Researcher: The site on this bacterial nucleotidyltransferase mixes basic and acidic side chains with exposed tyrosines. How does a nanobody cover the nonpolar parts while satisfying so many neighbouring charges?

The target sequence is MILPKREDVYHKIQLYRLLTAVLDSKLVSKSAFFKGGTAASMLGYLDRFSLDLDFDLKKGIALKKIDTELKKIFNKLDMRIDKKSSKTLYYVLKYESKPGLRNAIKLSFIPLEFKGNDYKPHYLPEIDRYANCQTVETMFGNKLVALTDRYKKTKTIAGRDLYDIHHFFTQGYKYNAKIISERTKKSVGSYLKELIDFIKDKVTEKTINEDLSYLLPPEKFNKIRKTLKNETLIFLNDEIQRII

The starting nanobody sequence is QVQLQESGGGLVQAGGSLTLSCAVSGLIFDNYAMGWFRQAPGKEREFVAAISRTGGSTYYTDSVKGRFTISRDNAKNTVFLQMNSLKPEDTAVYYCAALDAASDYPPYDDLGYIYWGQGTQVTVSS

In silico complex, binder last:
Amino acid sequence: MILPKREDVYHKIQLYRLLTAVLDSKLVSKSAFFKGGTAASMLGYLDRFSLDLDFDLKKGIALKKIDTELKKIFNKLDMRIDKKSSKTLYYVLKYESKPGLRNAIKLSFIPLEFKGNDYKPHYLPEIDRYANCQTVETMFGNKLVALTDRYKKTKTIAGRDLYDIHHFFTQGYKYNAKIISERTKKSVGSYLKELIDFIKDKVTEKTINEDLSYLLPPEKFNKIRKTLKNETLIFLNDEIQRII
Amino acid sequence: QVQLQESGGGLVQAGGSLTLSCAVSGLIFDNYAMGWFRQAPGKEREFVAAISRTGGSTYYTDSVKGRFTISRDNAKNTVFLQMNSLKPEDTAVYYCAALDAASDYPPYDDLGYIYWGQGTQVTVSS
Repeated sequence: MILPKREDVYHKIQLYRLLTAVLDSKLVSKSAFFKGGTAASMLGYLDRFSLDLDFDLKKGIALKKIDTELKKIFNKLDMRIDKKSSKTLYYVLKYESKPGLRNAIKLSFIPLEFKGNDYKPHYLPEIDRYANCQTVETMFGNKLVALTDRYKKTKTIAGRDLYDIHHFFTQGYKYNAKIISERTKKSVGSYLKELIDFIKDKVTEKTINEDLSYLLPPEKFNKIRKTLKNETLIFLNDEIQRII
Repeated sequence: QVQLQESGGGLVQAGGSLTLSCAVSGLIFDNYAMGWFRQAPGKEREFVAAISRTGGSTYYTDSVKGRFTISRDNAKNTVFLQMNSLKPEDTAVYYCAALDAASDYPPYDDLGYIYWGQGTQVTVSS
């Protein structure tokens, strides 16, 4: 996982300690699928910093058993629970760090909601472990929806969502069409046209700069910040032509 | 030690104004988005406003839009909430909170906010 600053290495170490311990628990690892920005970055699908560990939680899982096992893991790692949800598997964990530096990890297990998600085992070379992960096609499909879905729910835009979409296209990955149709209730072509109009109207250089200046090394950020929007629109327009 | 300290709460007549402040220490303030949340008696904590790490983007819940303004001073490690045209429904304990700008959580979701203040009471009388 690419780091924007040298001081971020210690957070990465703690993140990988936690991930390794979660994957080494048969009870926890069999109950969930690894996903999100950290999974994508560790698999080489994304090239940016990510802070948290996110999982899709399988249906029918005994939450109390998983919570008990996770608490044993946290104690072994000297990670203290600072916040947790009473109803879901969500934790804010504190680790010892230097004053002023990051000292917290968010760990979440999100109940599986969509049937269109695809999963497969992948090797994570940075920790020498296998994890059941969202496929790159599913990560891409979910990211294509996330940009507009976030705005509909919150009136917010994350520049990293645009960055991730652009990066998936530049690497030649294909997207999971089922998840797009399931989440949007639209054909892929109709949704991509809506997405193009949304990007044109709502995504600004300011939004891009605020998010990505923090997540990318400065050299990479400066190369892409001015071209990201237009290149993404080119990719989306080309994709629509391919579908017709 | 990270500390978020709210001030500026109190009793105010309906239609009046208050400015809340939150002084932040023990973190690199410029790396955090800042949020204001409130909790009325017997209700769940709710999102009020958030501001990006640079101040370039602001977010508001619908009920306060046009009446409340969030701002920040990164030189003083302080975030502000200007509350105008106050209503009895605005009566609550107001909390400031910090969201790491690298977090995948949206600014309205209190689950993404790692650091929280103790809260300051705002009471709006009719």

Modeller: At the outset, the binder's CDR2 hydrogen bonds to target E210. Its CDR3 lies against target F49, L51, Y90 and Y214 and pairs acidic side chains with target R102 and R160. Numbering runs sequentially along each chain, without an antibody scheme. Every structure and outcome here comes from computer prediction, with nothing measured in a lab. Each variant is compared with the baseline, the best design up to that point.

Researcher: What does D104Q do in the binder's CDR3?

Modeller: It is predicted to bind more weakly. Binder D104 forms a salt bridge with target R160, though it also sits near the like-charged target D54. Glutamine removes both attraction and repulsion, and the variant has no reliable pose. The aspartate seems to be worth its awkward neighbour, and it stays.

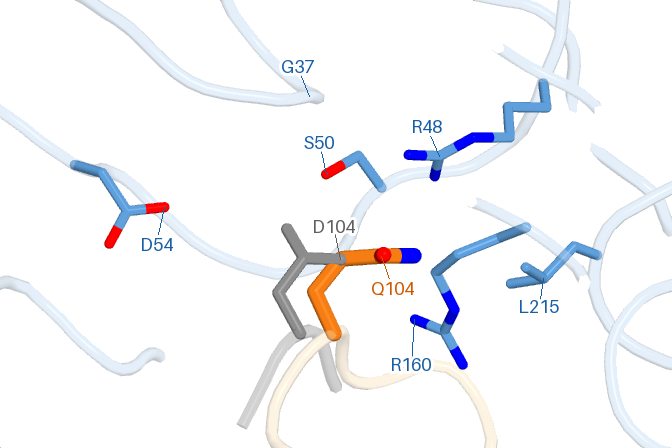
D104Q overlaid on the earlier pose near target D54 and R160, with the old side chain gray, the new one orange and target residues blue. Dashes in these pictures mark polar contacts in a single prediction; the text goes by what most predictions agree on, which may be fewer bonds.

Researcher: And L27G, in CDR1?

Modeller: The variant underperforms in silico and is dropped. Binder L27 only grazes target G100, so lost contact hardly explains why the glycine version cannot be placed with confidence. The leucine may support the loop's shape.

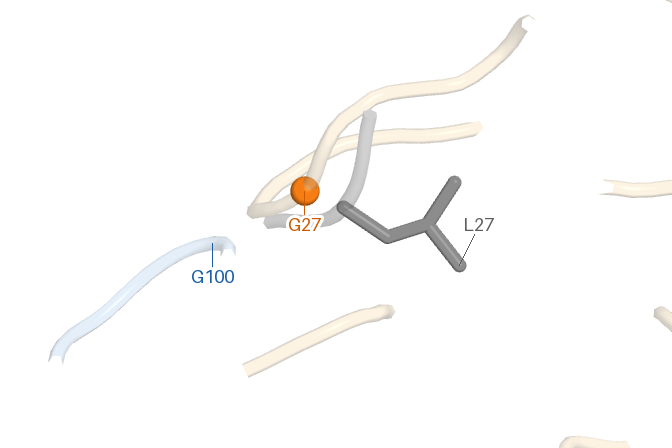
L27G overlaid on the earlier pose beside target G100.

Researcher: How about A33R, also in CDR1?

Modeller: Predicted binding is unchanged. The alanine has no consistent target contact, while the arginine approaches target R160, another positive charge. Elsewhere, binder P106 gains packing against target T154. The long side chain is tolerated without a net benefit, so the baseline stands.

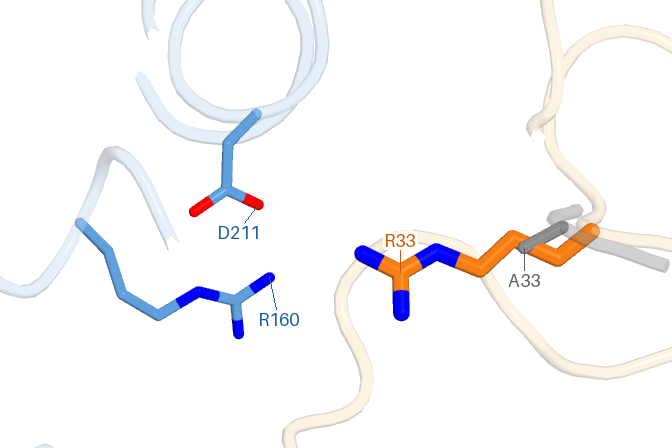
A33R with target R160 and D211.

Researcher: What happens with G112A in CDR3?

Modeller: It is predicted to boost binding greatly and becomes the baseline. The alanine itself only brushes target Y90, where the glycine brushes Y90 and K106. The larger changes are elsewhere: binder D104 switches its salt bridge from target R160 to R150 and escapes target D54. Binder P106 and L111 gain packing on target T154 and S85 respectively, while binder S103 loses its backbone hydrogen bond to R160. Alanine allows fewer backbone conformations than glycine, so it may settle the loop into a better arrangement.

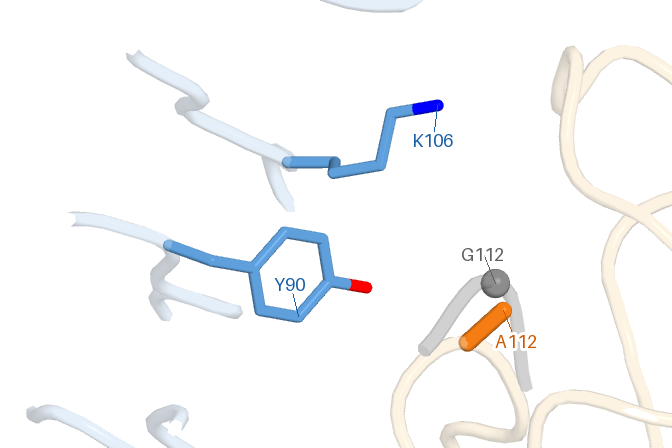
G112A with target Y90 and K106.

Researcher: What about D100E in the same loop?

Modeller: Predicted binding is sharply reduced. Binder D100 rests against target L51, forms a salt bridge with R102 and hydrogen bonds to Y214. Glutamate keeps the charge but adds a methylene, and no dependable pose emerges. These contacts probably need aspartate's shorter reach, which is retained.

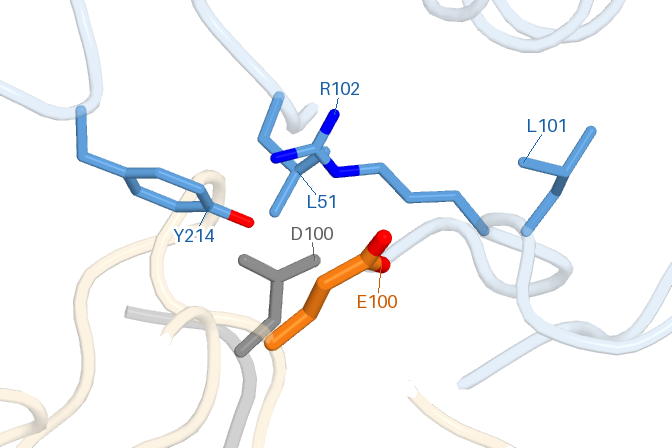
D100E overlaid on the earlier pose among target L51, R102 and Y214.

Researcher: How does Y113R in CDR3 fare?

Modeller: It ranks far worse and is discarded. Binder Y113 makes only glancing contact with target K83, and the arginine variant's placement is uncertain, so the contacts leave the size of the drop unexplained. The ring may support CDR3, or a positive charge may be unwelcome near the target's lysines.

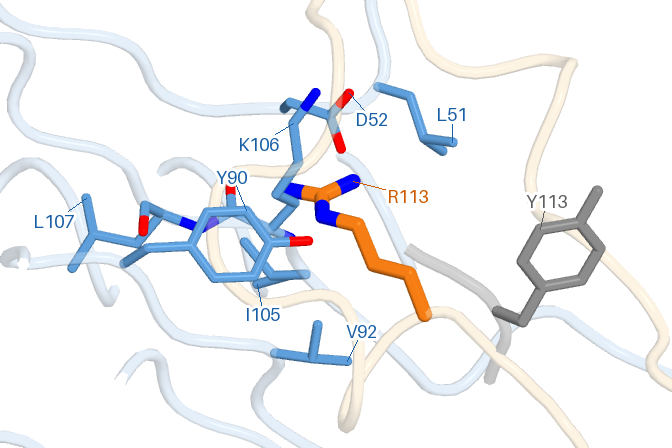
Y113R overlaid on the earlier pose near target Y90, V92 and K106.

Researcher: Over in CDR2, what does G56S do?

Modeller: This variant outperforms the baseline in silico and replaces it. Binder G56 hydrogen bonds to target E210 through its backbone, whereas serine can use its side chain. A small hydroxyl donor suits a carboxylate, which plausibly accounts for the gain.

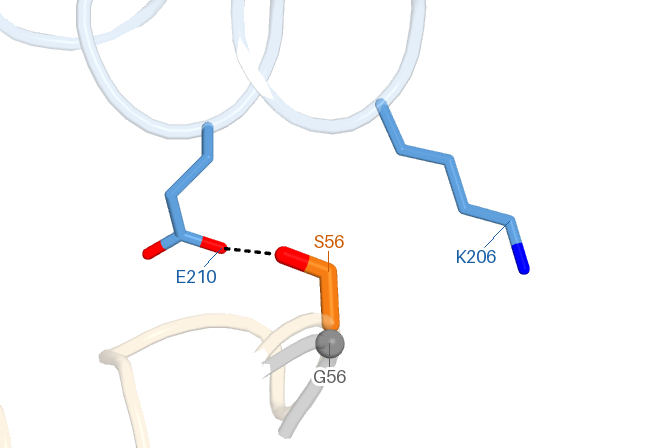
G56S with target K206 and E210.

Researcher: And Y105R in CDR3?

Modeller: It ranks about the same and is not adopted. Arginine lies against target Y90 and K106 just as tyrosine does, so a ring appears unnecessary. Nearby, binder D104 trades its salt bridge to target R150 for a backbone hydrogen bond and approaches the acidic target D52. Binder S103 and A112 also lose their hydrogen bonds to K106.

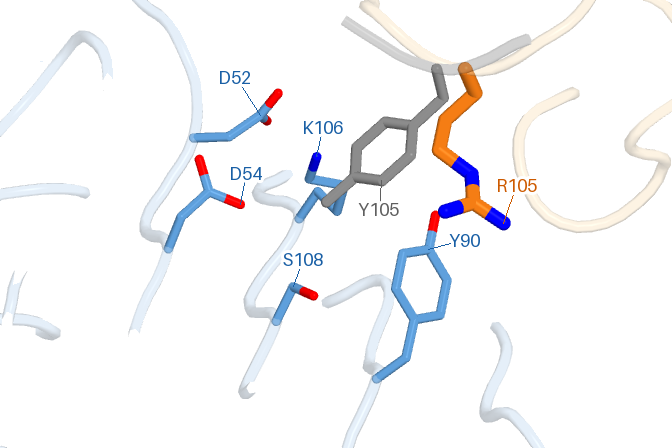
Y105R with target D52, Y90 and K106.

Researcher: What comes of Y59K in CDR2?

Modeller: Predicted binding holds steady. The tyrosine packs against target T156, while the lysine hydrogen bonds to the backbone of target T154. One contact apparently compensates for the other, and the baseline keeps its tyrosine.

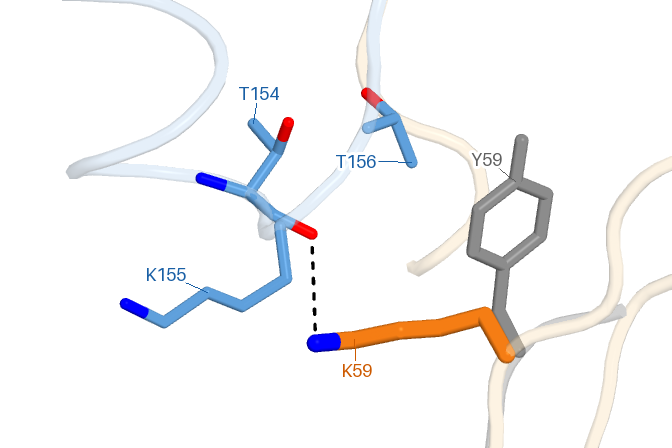
Y59K with target T154, K155 and T156.

Researcher: How about A101K in CDR3?

Modeller: It is predicted to bind much more weakly. Binder A101 sits against target Y214, and its backbone hydrogen bonds to target R160. With lysine, the complex has no trustworthy pose. A long cation may crowd this spot or be repelled by nearby basic residues, so alanine stays.

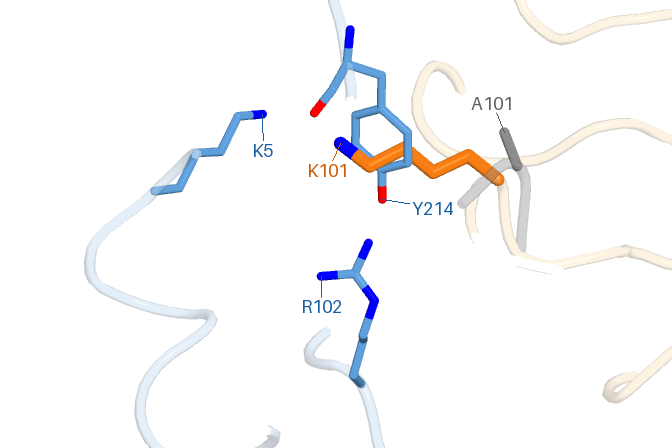
A101K overlaid on the earlier pose near target K5, R102 and Y214.

Researcher: What is the effect of N31R in CDR1?

Modeller: It ranks worse and is set aside. Both side chains pack against target Y214. Arginine adds a salt bridge to target E7 but also comes close to target K5. That repulsion, or the cost of ordering a flexible side chain, may outweigh the new pairing.

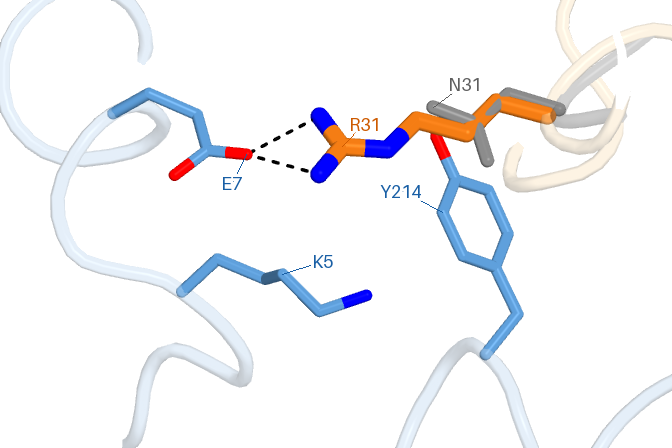
N31R with target K5, E7 and Y214.

Researcher: And D104E in CDR3?

Modeller: The substitution is predicted to diminish binding. Glutamate preserves the salt bridge to target R150 and adds packing against R160, but binder A112 loses its backbone hydrogen bond to target K106. Glutamine and glutamate are both longer than aspartate and both rank below it, which suggests that length matters here. D104 remains.

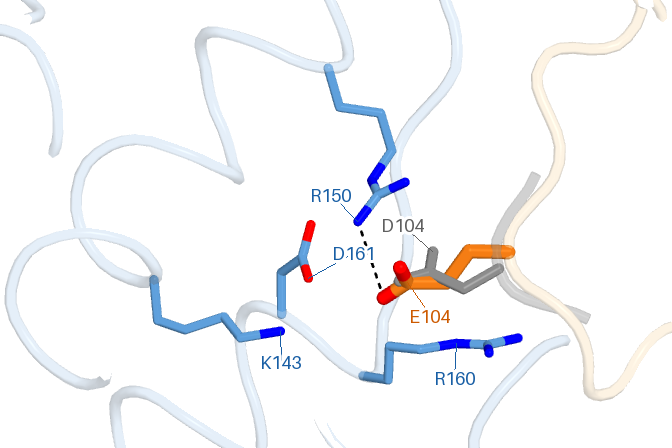
D104E with target R150, R160 and D161.

Researcher: What about N31I, S52D and S103G together, one in each CDR?

Modeller: The combination underperforms badly in silico and is rejected. In the baseline, binder N31 touches target Y214, binder S52 hydrogen bonds to target E210, and binder S103 hydrogen bonds to target K106. The variant has no credible pose. S52D would put an acid against an acid and S103G removes a hydroxyl, but no single substitution can be blamed.

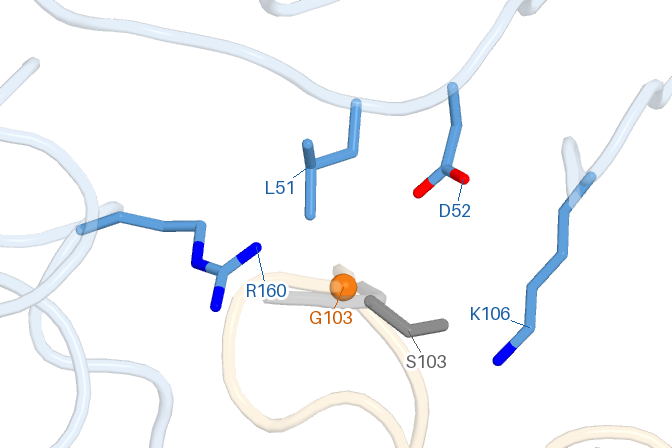
S103G with target L51, D52, K106 and R160.

Researcher: How do M34Y in CDR1 and L99M, Y105R and L111Y in CDR3 fare together?

Modeller: The variant is predicted to bind more tightly, and the whole set enters the baseline. Binder position 34 has no stable target contact before or after, and position 99 loses a light touch on target K106. Binder R105 packs against K106 despite their shared charge, giving up target Y90. Binder Y111 keeps leucine's contacts with target K83 and Y90 but not S85.

Elsewhere, binder D100 gains packing on target R102, and binder D104 gains a backbone hydrogen bond to target R150 while nearing D52. Hydrogen bonds from binder D100, A101 and S103 to target Y214, R160 and K106 respectively disappear. These exchanges do not clearly explain the gain, and Y105R alone is neutral in the earlier background.

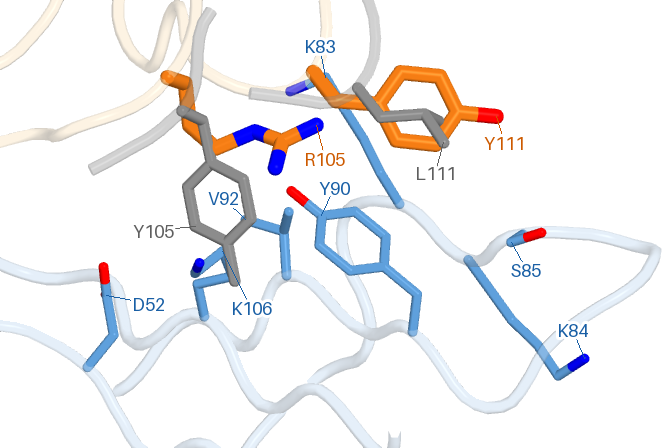
L111Y and Y105R with target K83, S85, Y90 and K106.

Researcher: What about A33R combined with Y108D and Y115N in CDR3?

Modeller: Predicted binding is improved, and this becomes the baseline. Unlike the alanine, binder R33 reaches the target, here forming a salt bridge with D211 while still near R160. Binder Y108 skims target K153 and T154, and binder Y115 skims target G100, L101 and N103, but neither replacement holds a lasting contact. Binder D104 also moves near target D54. The salt bridge may help, but A33R alone is neutral on the starting design, so the credit belongs to the group.

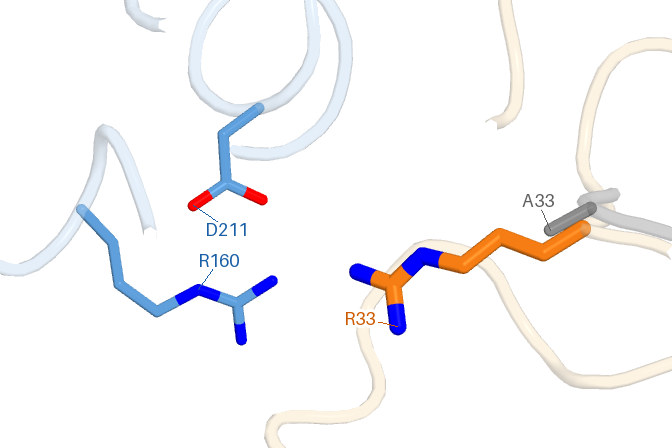
A33R with target R160 and D211.

Researcher: What happens with the reversion Y111L?

Modeller: The two designs rank about equally, so tyrosine stays. Both side chains pack against target K83 and Y90, with tyrosine also reaching K84 and leucine reaching S85. Either bulky side chain seems adequate, so L111Y is unlikely to explain the earlier gain by itself.

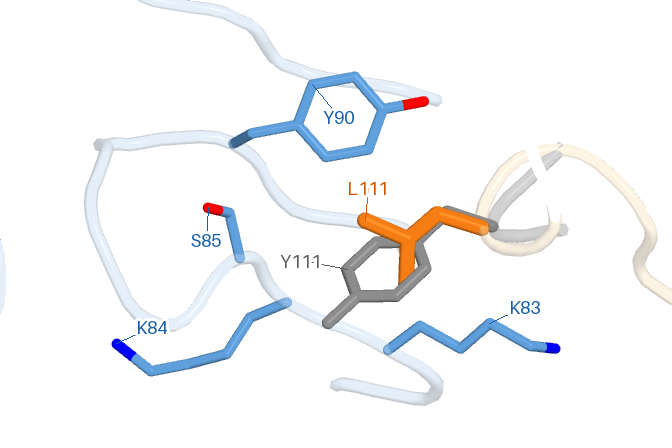
Y111L with target K83, K84, S85 and Y90.

Researcher: And T54E in CDR2?

Modeller: It is predicted to bind more weakly and is not kept. Binder T54 packs against target E210 and hydrogen bonds to it through both backbone and side chain. Glutamate makes only faint contact with target E210 and S213, and binder R53 loses its hydrogen bond to the E210 backbone. Replacing a donor with a like charge probably pushes the loop away.

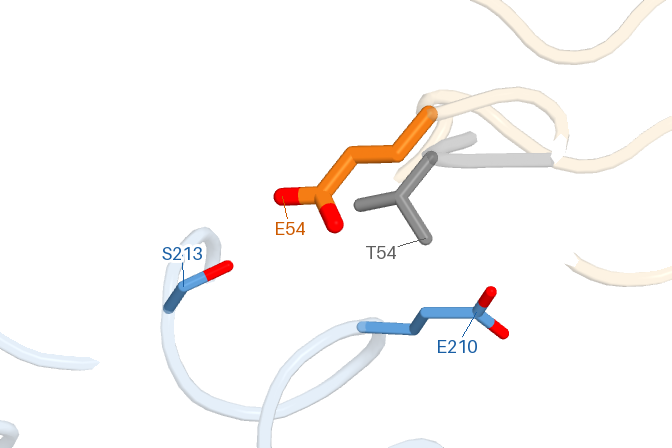
T54E with target E210 and S213.

Researcher: Which design comes out best overall?

Modeller: The one carrying A33R, M34Y, G56S, L99M, Y105R, Y108D, L111Y, G112A and Y115N. It far outperforms the starting design in silico, and its interface is predicted with confidence.

Its sequence is QVQLQESGGGLVQAGGSLTLSCAVSGLIFDNYRYGWFRQAPGKEREFVAAISRTGSSTYYTDSVKGRFTISRDNAKNTVFLQMNSLKPEDTAVYYCAAMDAASDRPPDDDYAYINWGQGTQVTVSS

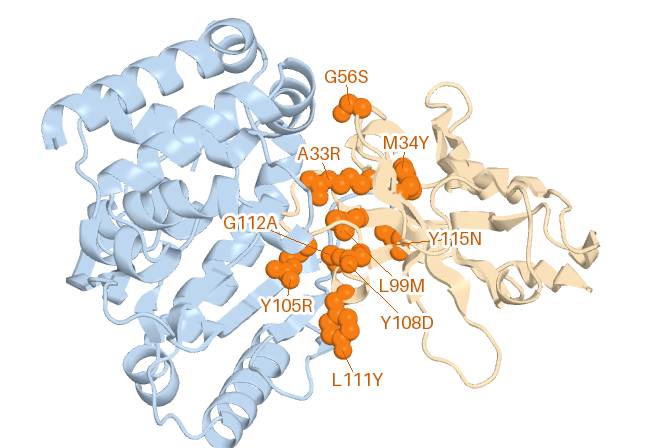
The whole final complex, with the target pale blue, the binder pale orange and side chains that differ from the start as orange spheres.

Researcher: So what does this target want from a binder?

Modeller: The predictions favor small hydroxyl side chains at binder positions 52, 54 and 56, gathered around target E210, with binder R53 reaching target S213 and Y214. In CDR3, they favor aspartate at 100 for target R102 and at 104 near target R150 and R160. Alanines at 101 and 102 fit against target Y214, with the latter also covering F49 and L51. Alanine is favored over glycine at 112, probably for loop shape.

There is more freedom at binder 111, where leucine or tyrosine covers target K83 and Y90, and at 59 and 105, which accept tyrosine or a long basic side chain. Arginine at 33 can pair with target D211, though its own benefit is uncertain.

The predictions argue against acids facing target E210, longer side chains at binder 100 and 104, lysine at 101 and arginine at 31. They also favor keeping binder L27 and Y113, whose replacement is costly even though they make little contact with the target.